# Fitting a helical minibinder to a ferredoxin surface

An acidic helix beside a mostly uncharged loop poses a mixed chemical problem: a binder must make up for the water it strips from the carboxylates while also fitting the neighboring surface. Here that site belongs to a eukaryotic 2Fe-2S ferredoxin, and its partner is a 67-residue minibinder that meets it with two helices.

Target sequence: MLKKINDGKLINFIFLDKTPKEVFSVPGKTLLEVAHANKIDLEGACEGSLACSTCHVILDKKLYQSLEEPSDREYDLLDQAFMPCSTSRLGCQVKVDERLRNSTVRLPRATRNMAVDGFKPQPH

Starting binder sequence: SRARLKRYKRRRYMKIKRKLVRKRAYLRKLIKKYKGSAKAKAAKKKLKKLKKRLKKARKSYYSFLEQ

Predicted complex (target, then binder):
């Protein structure tokens, strides 16, 4: 096993599906690329070409607010995602850097049942 | 029902989005055509305000979906 030296150049963060999985990446990789390299079940049907919403991820609020605003194309695709939320991004459009260190990136399947099953709108 | 409310909220949001997206496209064309001019500068200001309106509408809709 190769000894991995973390001299601060590798950025650690967690992908959260059913269980958390810590991953390490050099800056500049997209979340989709890191997910695939670590066998995280993040689809990415368009392979990062910004033509689908299947790489939809959910960021914590602090991380989301620190990132550049999504492009108009990303927003349009997020509108097509299942149950987008205020911190939704497309994983192919978020690159690893220091802002991602120690954060959690959630996959929508982890939040789907709780949001949909627990919601009860008030009648008029 | 919840399903009917979701369809209404989505329809309303998409109507607002389509109107704002058309204006965004128009303003972007003006900025490109008249680059460096006072007209382009005014269009950039309008574009910034329009993006804020679109962001507000989207936030309201996504917050509803989170409930």
């Amino acid at each position: 096993m190769l000894k991995k030296i973390n001299d601060g150049k590798l950025i650690n963060f967690i992908f959260l599906d059913k269980t958390p999985k810590e991953v390490f990446s050099v800056p500049g990789k997209t979340l989709l690329e890191v997910a695939h390299a670590n066998k995280i079940d993040l689809e990415g049907a368009c392979e990062g070409s910004l033509a689908c919403s299947t790489c939809h991820v959910i960021l914590d609020k602090k991380l989301y607010q620190s990132l550049e605003e999504p492009s108009d194309r990303e927003y349009d695709l997020l509108d097509q995602a299942f149950m987008p939320c205020s911190t939704s991004r497309l994983g192919c459009q978020v690159k690893v850097d220091e802002r991602l260190r120690n954060s959690t990136v959630r996959l929508p399947r982890a939040t789907r049942n709780m949001a949909v099953d627990g919601f009860k709108p008030q009648p008029h | 029902s919840r399903a009917r409310l979701k369809r209404y909220k989505r329809r309303r949001y998409m109507k607002i989005k389509r109107k704002l997206v058309r204006k965004r496209a128009y303003l972007r064309k003006l900025i490109k055509k008249y680059k460096g001019s006072a007209k382009a500068k005014a269009a950039k200001k309008k574009l910034k305000k329009l993006k804020k309106r679109l962001k507000k509408a989207r936030k309201s809709y996504y917050s509803f979906l989170e409930q």

All structures and effects on binding are computed predictions, not measurements. Each mutant carries one substitution in the binder and is compared with the running best, initially the starting design.

## Around the target's Asp79

Binder Tyr62, on helix 2, hydrogen-bonds to the side chain and backbone of target Asp79 and rests against Pro84 and Cys85. Does Y62M improve the predicted affinity?

Result: No, predicted affinity is steady, and tyrosine stays. Met62 loses the hydrogen bonds but lies against target Pro84, Cys85 and Ser86, while binder Lys17 gains packing with target Asp76. The added packing may offset the loss.

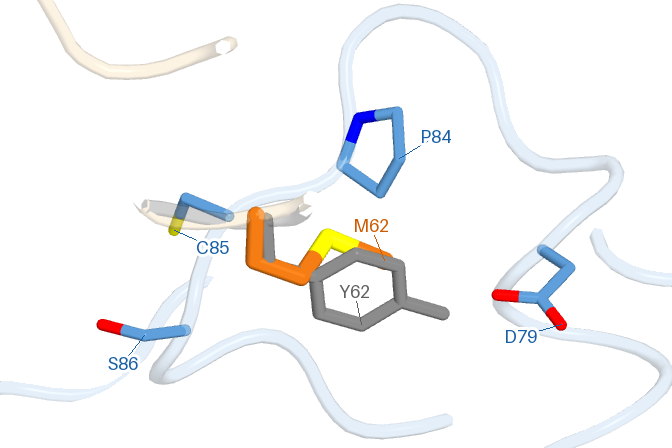
Y62M, with the old binder laid onto the new pose, shows the old side chain in gray, the new one in orange and target Asp79, Pro84, Cys85 and Ser86 in blue. These views use one predicted model apiece and draw its polar contacts as dashes; some don't hold up in repeat predictions, and the text doesn't count them.

Binder Tyr13, on helix 1, leans on target Asp79 and hydrogen-bonds to it. Does Y13E make the modelled association less stable?

Result: Yes, the modelled association becomes less stable. No reliable pose emerges, but glutamate probably suffers from putting a negative charge where a hydrogen-bond donor faced a carboxylate.

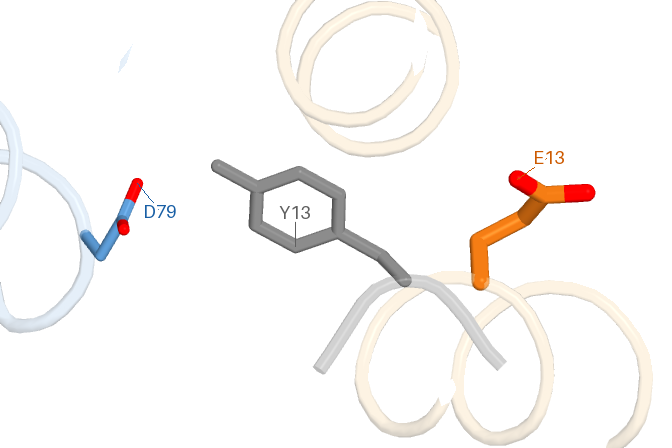
Y13E is shown with target Asp79.

## The Asp72 region and the binder's free surface

Binder Arg24, on helix 1, lies against target Asp72 and forms a salt bridge with it. Assume R24Y is introduced. Is binding predicted to drop?

Result: Yes, it is predicted to drop sharply. The mutant cannot be placed with confidence. A likely cause is that tyrosine offers bulk without a charge to pair with the aspartate.

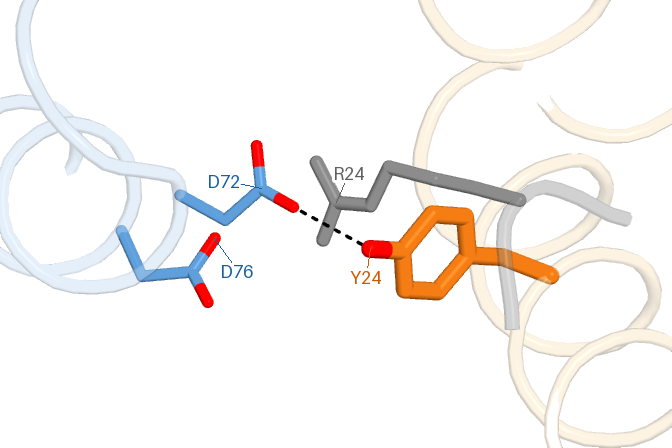
R24Y is shown with target Asp72 and Asp76.

Binder Phe64, on helix 2, has no lasting contact with the target. Does F64L improve the computed affinity?

Result: No, computed affinity is about the same, and the substitution is not kept. Leucine makes no lasting contact either, which suggests that the ring adds little here.

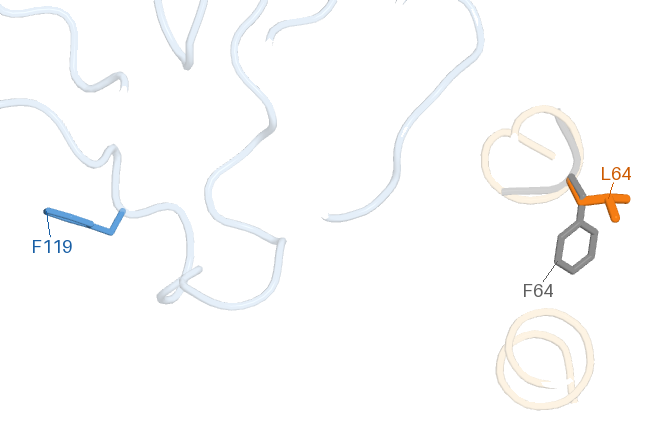
F64L is shown with target Phe119.

R24G removes the binder side chain that pairs with target Asp72. Does it make the predicted association less stable?

Result: Yes, the association is predicted to weaken. The pose is uncertain, but loss of the salt bridge is again plausible, and glycine may also loosen the helix.

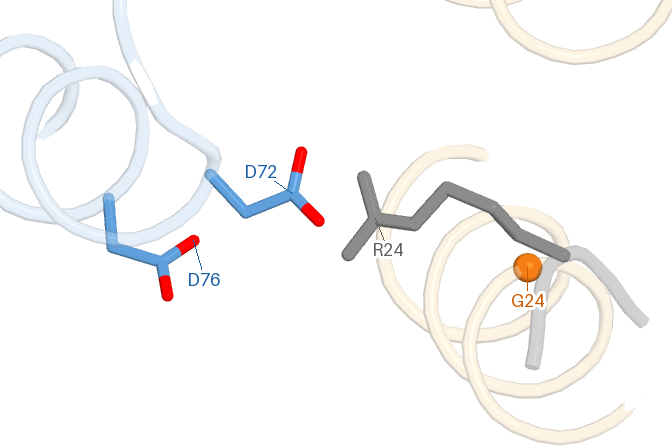
R24G is shown with target Asp72 and Asp76.

Binder Lys29, on helix 1, makes no consistent target contact. Suppose K29R is introduced. Is binding predicted to drop?

Result: No, it is predicted to stay level, so the starting design remains the running best. Arg29 also finds no partner, though binder Lys17 gains packing with target Asp76. Keeping the charge at an unengaged position probably changes little.

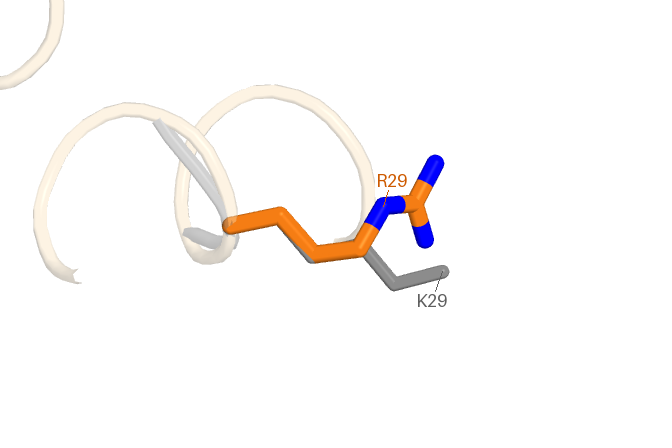
K29R is shown with the old binder laid onto the new pose and no target residue near enough to draw.

Binder Lys51, on helix 2, only grazes target Asp72. Does K51R improve the predicted affinity?

Result: Yes, predicted affinity improves greatly, and this mutant becomes the running best. Arg51 forms a salt bridge with Asp72, while binder Lys17 gains packing with target Asp76 and a hydrogen bond to its backbone. Since the charge is unchanged, arginine's longer reach and broad guanidinium group probably make the difference.

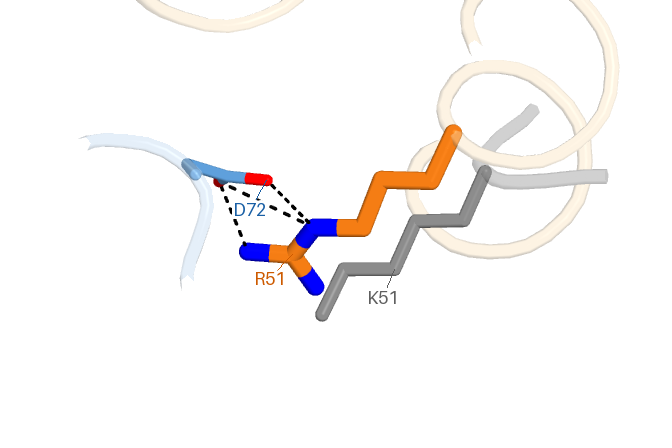
K51R is shown with target Asp72.

## Along binder helix 1

Binder Arg22 has no regular partner on the target. Does R22K make the modelled association less stable?

Result: No, modelled stability is about the same, and Arg22 is retained. Lys22 is equally unengaged, so the choice between these cations seems unimportant here.

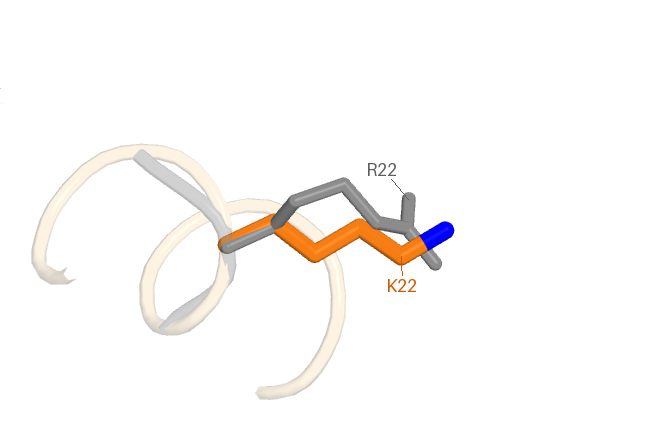
R22K is shown with no target residue near enough to draw.

Binder Val21 just brushes target Asp76. Assume V21A is introduced. Is binding predicted to drop?

Result: Yes, it is predicted to drop steeply, and no dependable pose remains. So slight a contact does not explain the loss. Valine may support the neighboring charged side chains or the packing between helices, but that is conjecture.

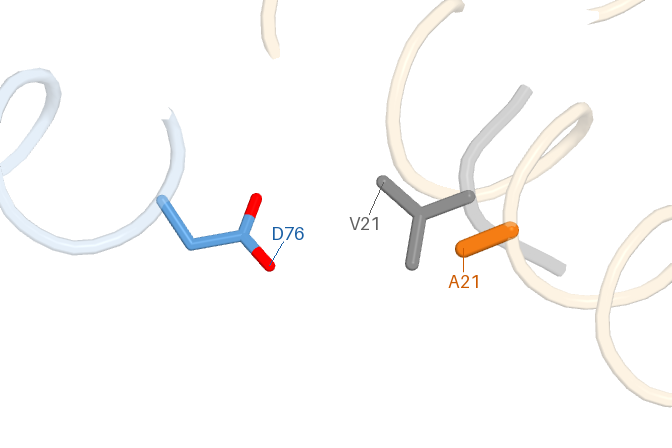
V21A is shown with target Asp76.

In the running best, binder Arg24 rests on target Asp72 and forms salt bridges with Asp72 and Asp76. Does R24H improve the computed affinity?

Result: No, computed affinity drops greatly, leaving the pose unresolved. Histidine is shorter and mostly uncharged at neutral pH, so it probably cannot span these carboxylates.

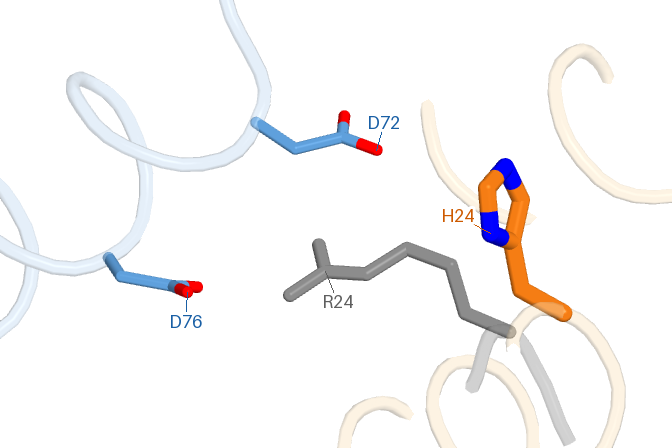
R24H is shown with target Asp72 and Asp76.

R24M puts a flexible, neutral side chain where the binder's arginine bridges target Asp72 and Asp76. Does it make the predicted association less stable?

Result: Yes, the predicted association becomes far less stable. There is no trustworthy pose to inspect, but the outcome suggests that a long chain cannot stand in for the charged group.

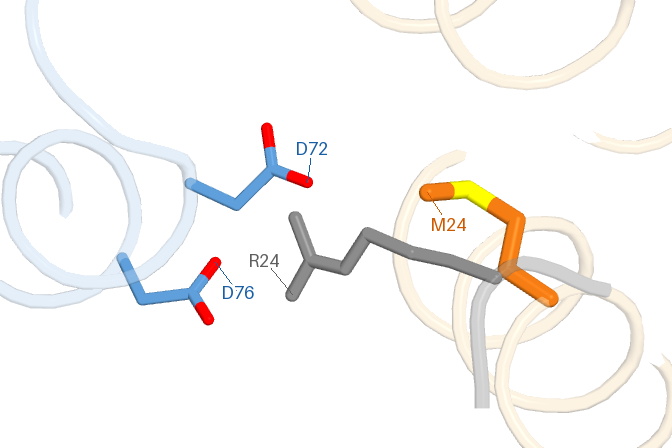
R24M is shown with target Asp72 and Asp76.

Binder Arg12 makes no persistent contact with the target. Suppose R12K is introduced. Is binding predicted to drop?

Result: No, it is predicted to stay level, and the running best is unchanged. Lys12 also stays unpaired, and presumably supplies the same background charge.

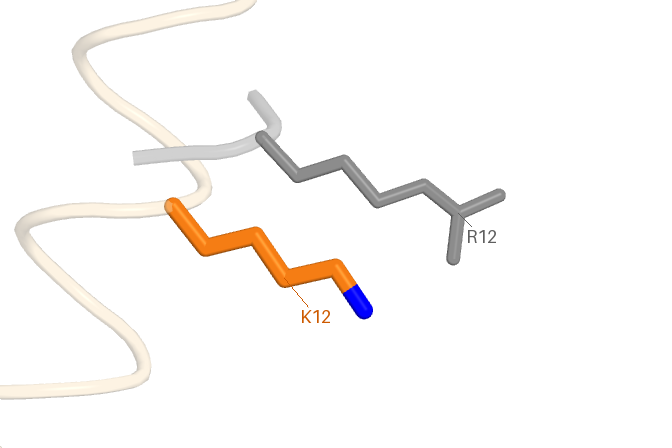
R12K is shown with no target residue near enough to draw.

## The target's loops and Tyr75

Binder Lys6, early in helix 1, makes only glancing contact with target Met83. Does K6I improve the predicted affinity?

Result: Yes, predicted affinity improves, and K6I joins K51R in the running best. Ile6 has no stable target contact itself, but binder Leu65 now nestles against Met83. The benefit may be indirect, perhaps through a better seating of the helix ends against this loop.

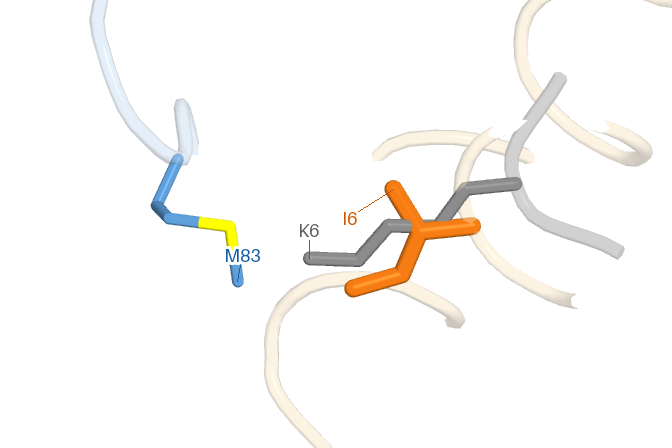
K6I is shown with target Met83.

Binder Lys59, on helix 2, has no lasting hold on the target. Does K59M make the modelled association less stable?

Result: No, the modelled association becomes more stable, and K59M is carried forward too. Met59 settles against target Tyr75 and Ser86, and binder Lys55 gains packing with target Glu69. A flexible nonpolar chain probably suits the aromatic surface better than a charged amine that favors water.

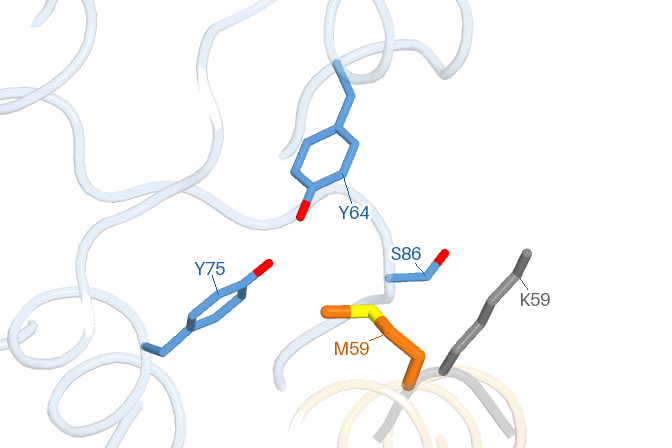
K59M is shown with target Tyr64, Tyr75 and Ser86.

Binder Tyr62 now touches target Pro84, Cys85 and Ser86 while keeping its hydrogen bonds to Asp79. Assume Y62L is introduced. Is binding predicted to drop?

Result: Yes, it is predicted to drop, so tyrosine stays. Leu62 keeps the loop contacts but loses the hydrogen bonds. Binder Arg58 also loses its salt bridge to target Asp76, and binder Met59 leaves target Tyr75. Methionine gives up the same hydrogen bonds without a clear penalty in the starting design, so leucine's branched shape or the changed surroundings may contribute.

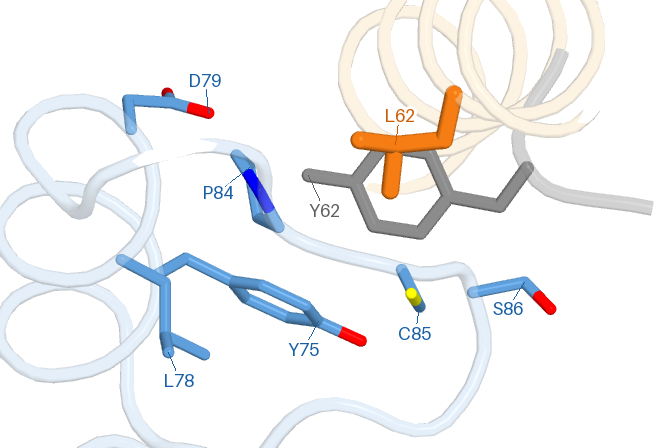
Y62L is shown with target Tyr75, Leu78, Asp79, Pro84, Cys85 and Ser86.

## Between the target's Asp72 and Asp76

Binder Arg24 still lies against target Asp72 and pairs with Asp72 and Asp76. With K6I and K59M now present, does R24M improve the computed affinity?

Result: No, computed affinity again drops greatly. Met24 makes no sustained target contact. Binder Lys17 and Met59 lose their packing with target Asp79 and Tyr75 respectively, and binder Arg58 loses its salt bridge to target Asp76. Arg24 therefore appears to help position the wider interface.

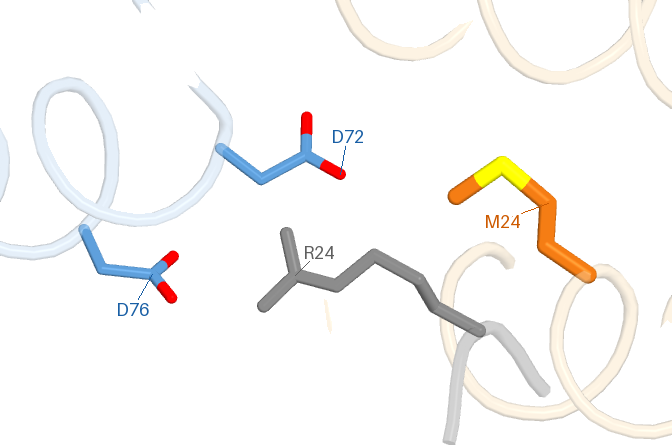
R24M is shown in this later design with target Asp72 and Asp76.

## The whole interface

The overall best design combines K51R, K6I and K59M, and is predicted to bind far better than the start, in a confidently modelled pose.

Final binder sequence: SRARLIRYKRRRYMKIKRKLVRKRAYLRKLIKKYKGSAKAKAAKKKLKKLRKRLKKARMSYYSFLEQ

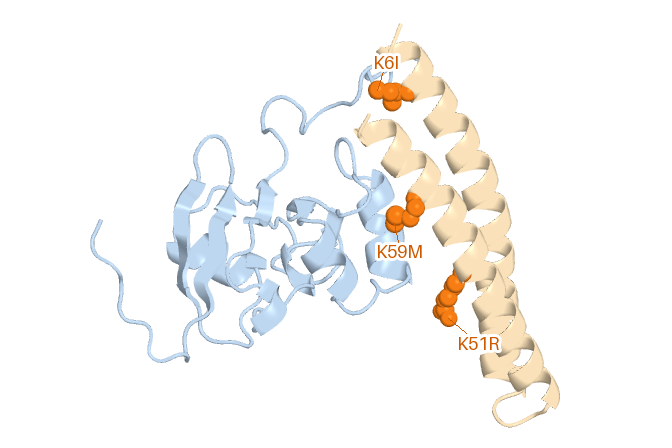
The final complex shows the target in pale blue and the binder in pale orange, with the side chains changed by K6I, K51R and K59M as orange spheres.

The predictions favor long, positively charged side chains along the target's acidic helix. Binder Arg24, Arg28 and Arg51 surround target Asp72, with Arg24 also reaching Asp76. Binder Lys17 and Arg58 pair with target Asp76 and Asp79, and binder Lys55 with the loop's Glu69. The evidence is strongest at position 24, where arginine outperforms tyrosine, glycine, histidine and methionine, and at position 51, where it outperforms lysine.

Around target Asp79, the predictions favor hydrogen-bond donors, supplied by binder Arg10, Tyr13 and Tyr62. Toward target Tyr75 and the loop from Met83 to Ser86, they favor nonpolar or aromatic packing from binder Met59, Tyr62 and Leu65, with binder Glu66 hydrogen-bonding to target Ser86. Isoleucine is preferred to lysine at binder position 6. The roles of positions never substituted rest on modelled contacts alone.

The predictions argue against replacing binder Arg24, placing an acid at position 13, putting leucine at 62 or trimming Val21 to alanine, however minor its contact looks. Conservative substitutions at the unengaged positions 12, 22, 29 and 64 are expected to make little difference to binding.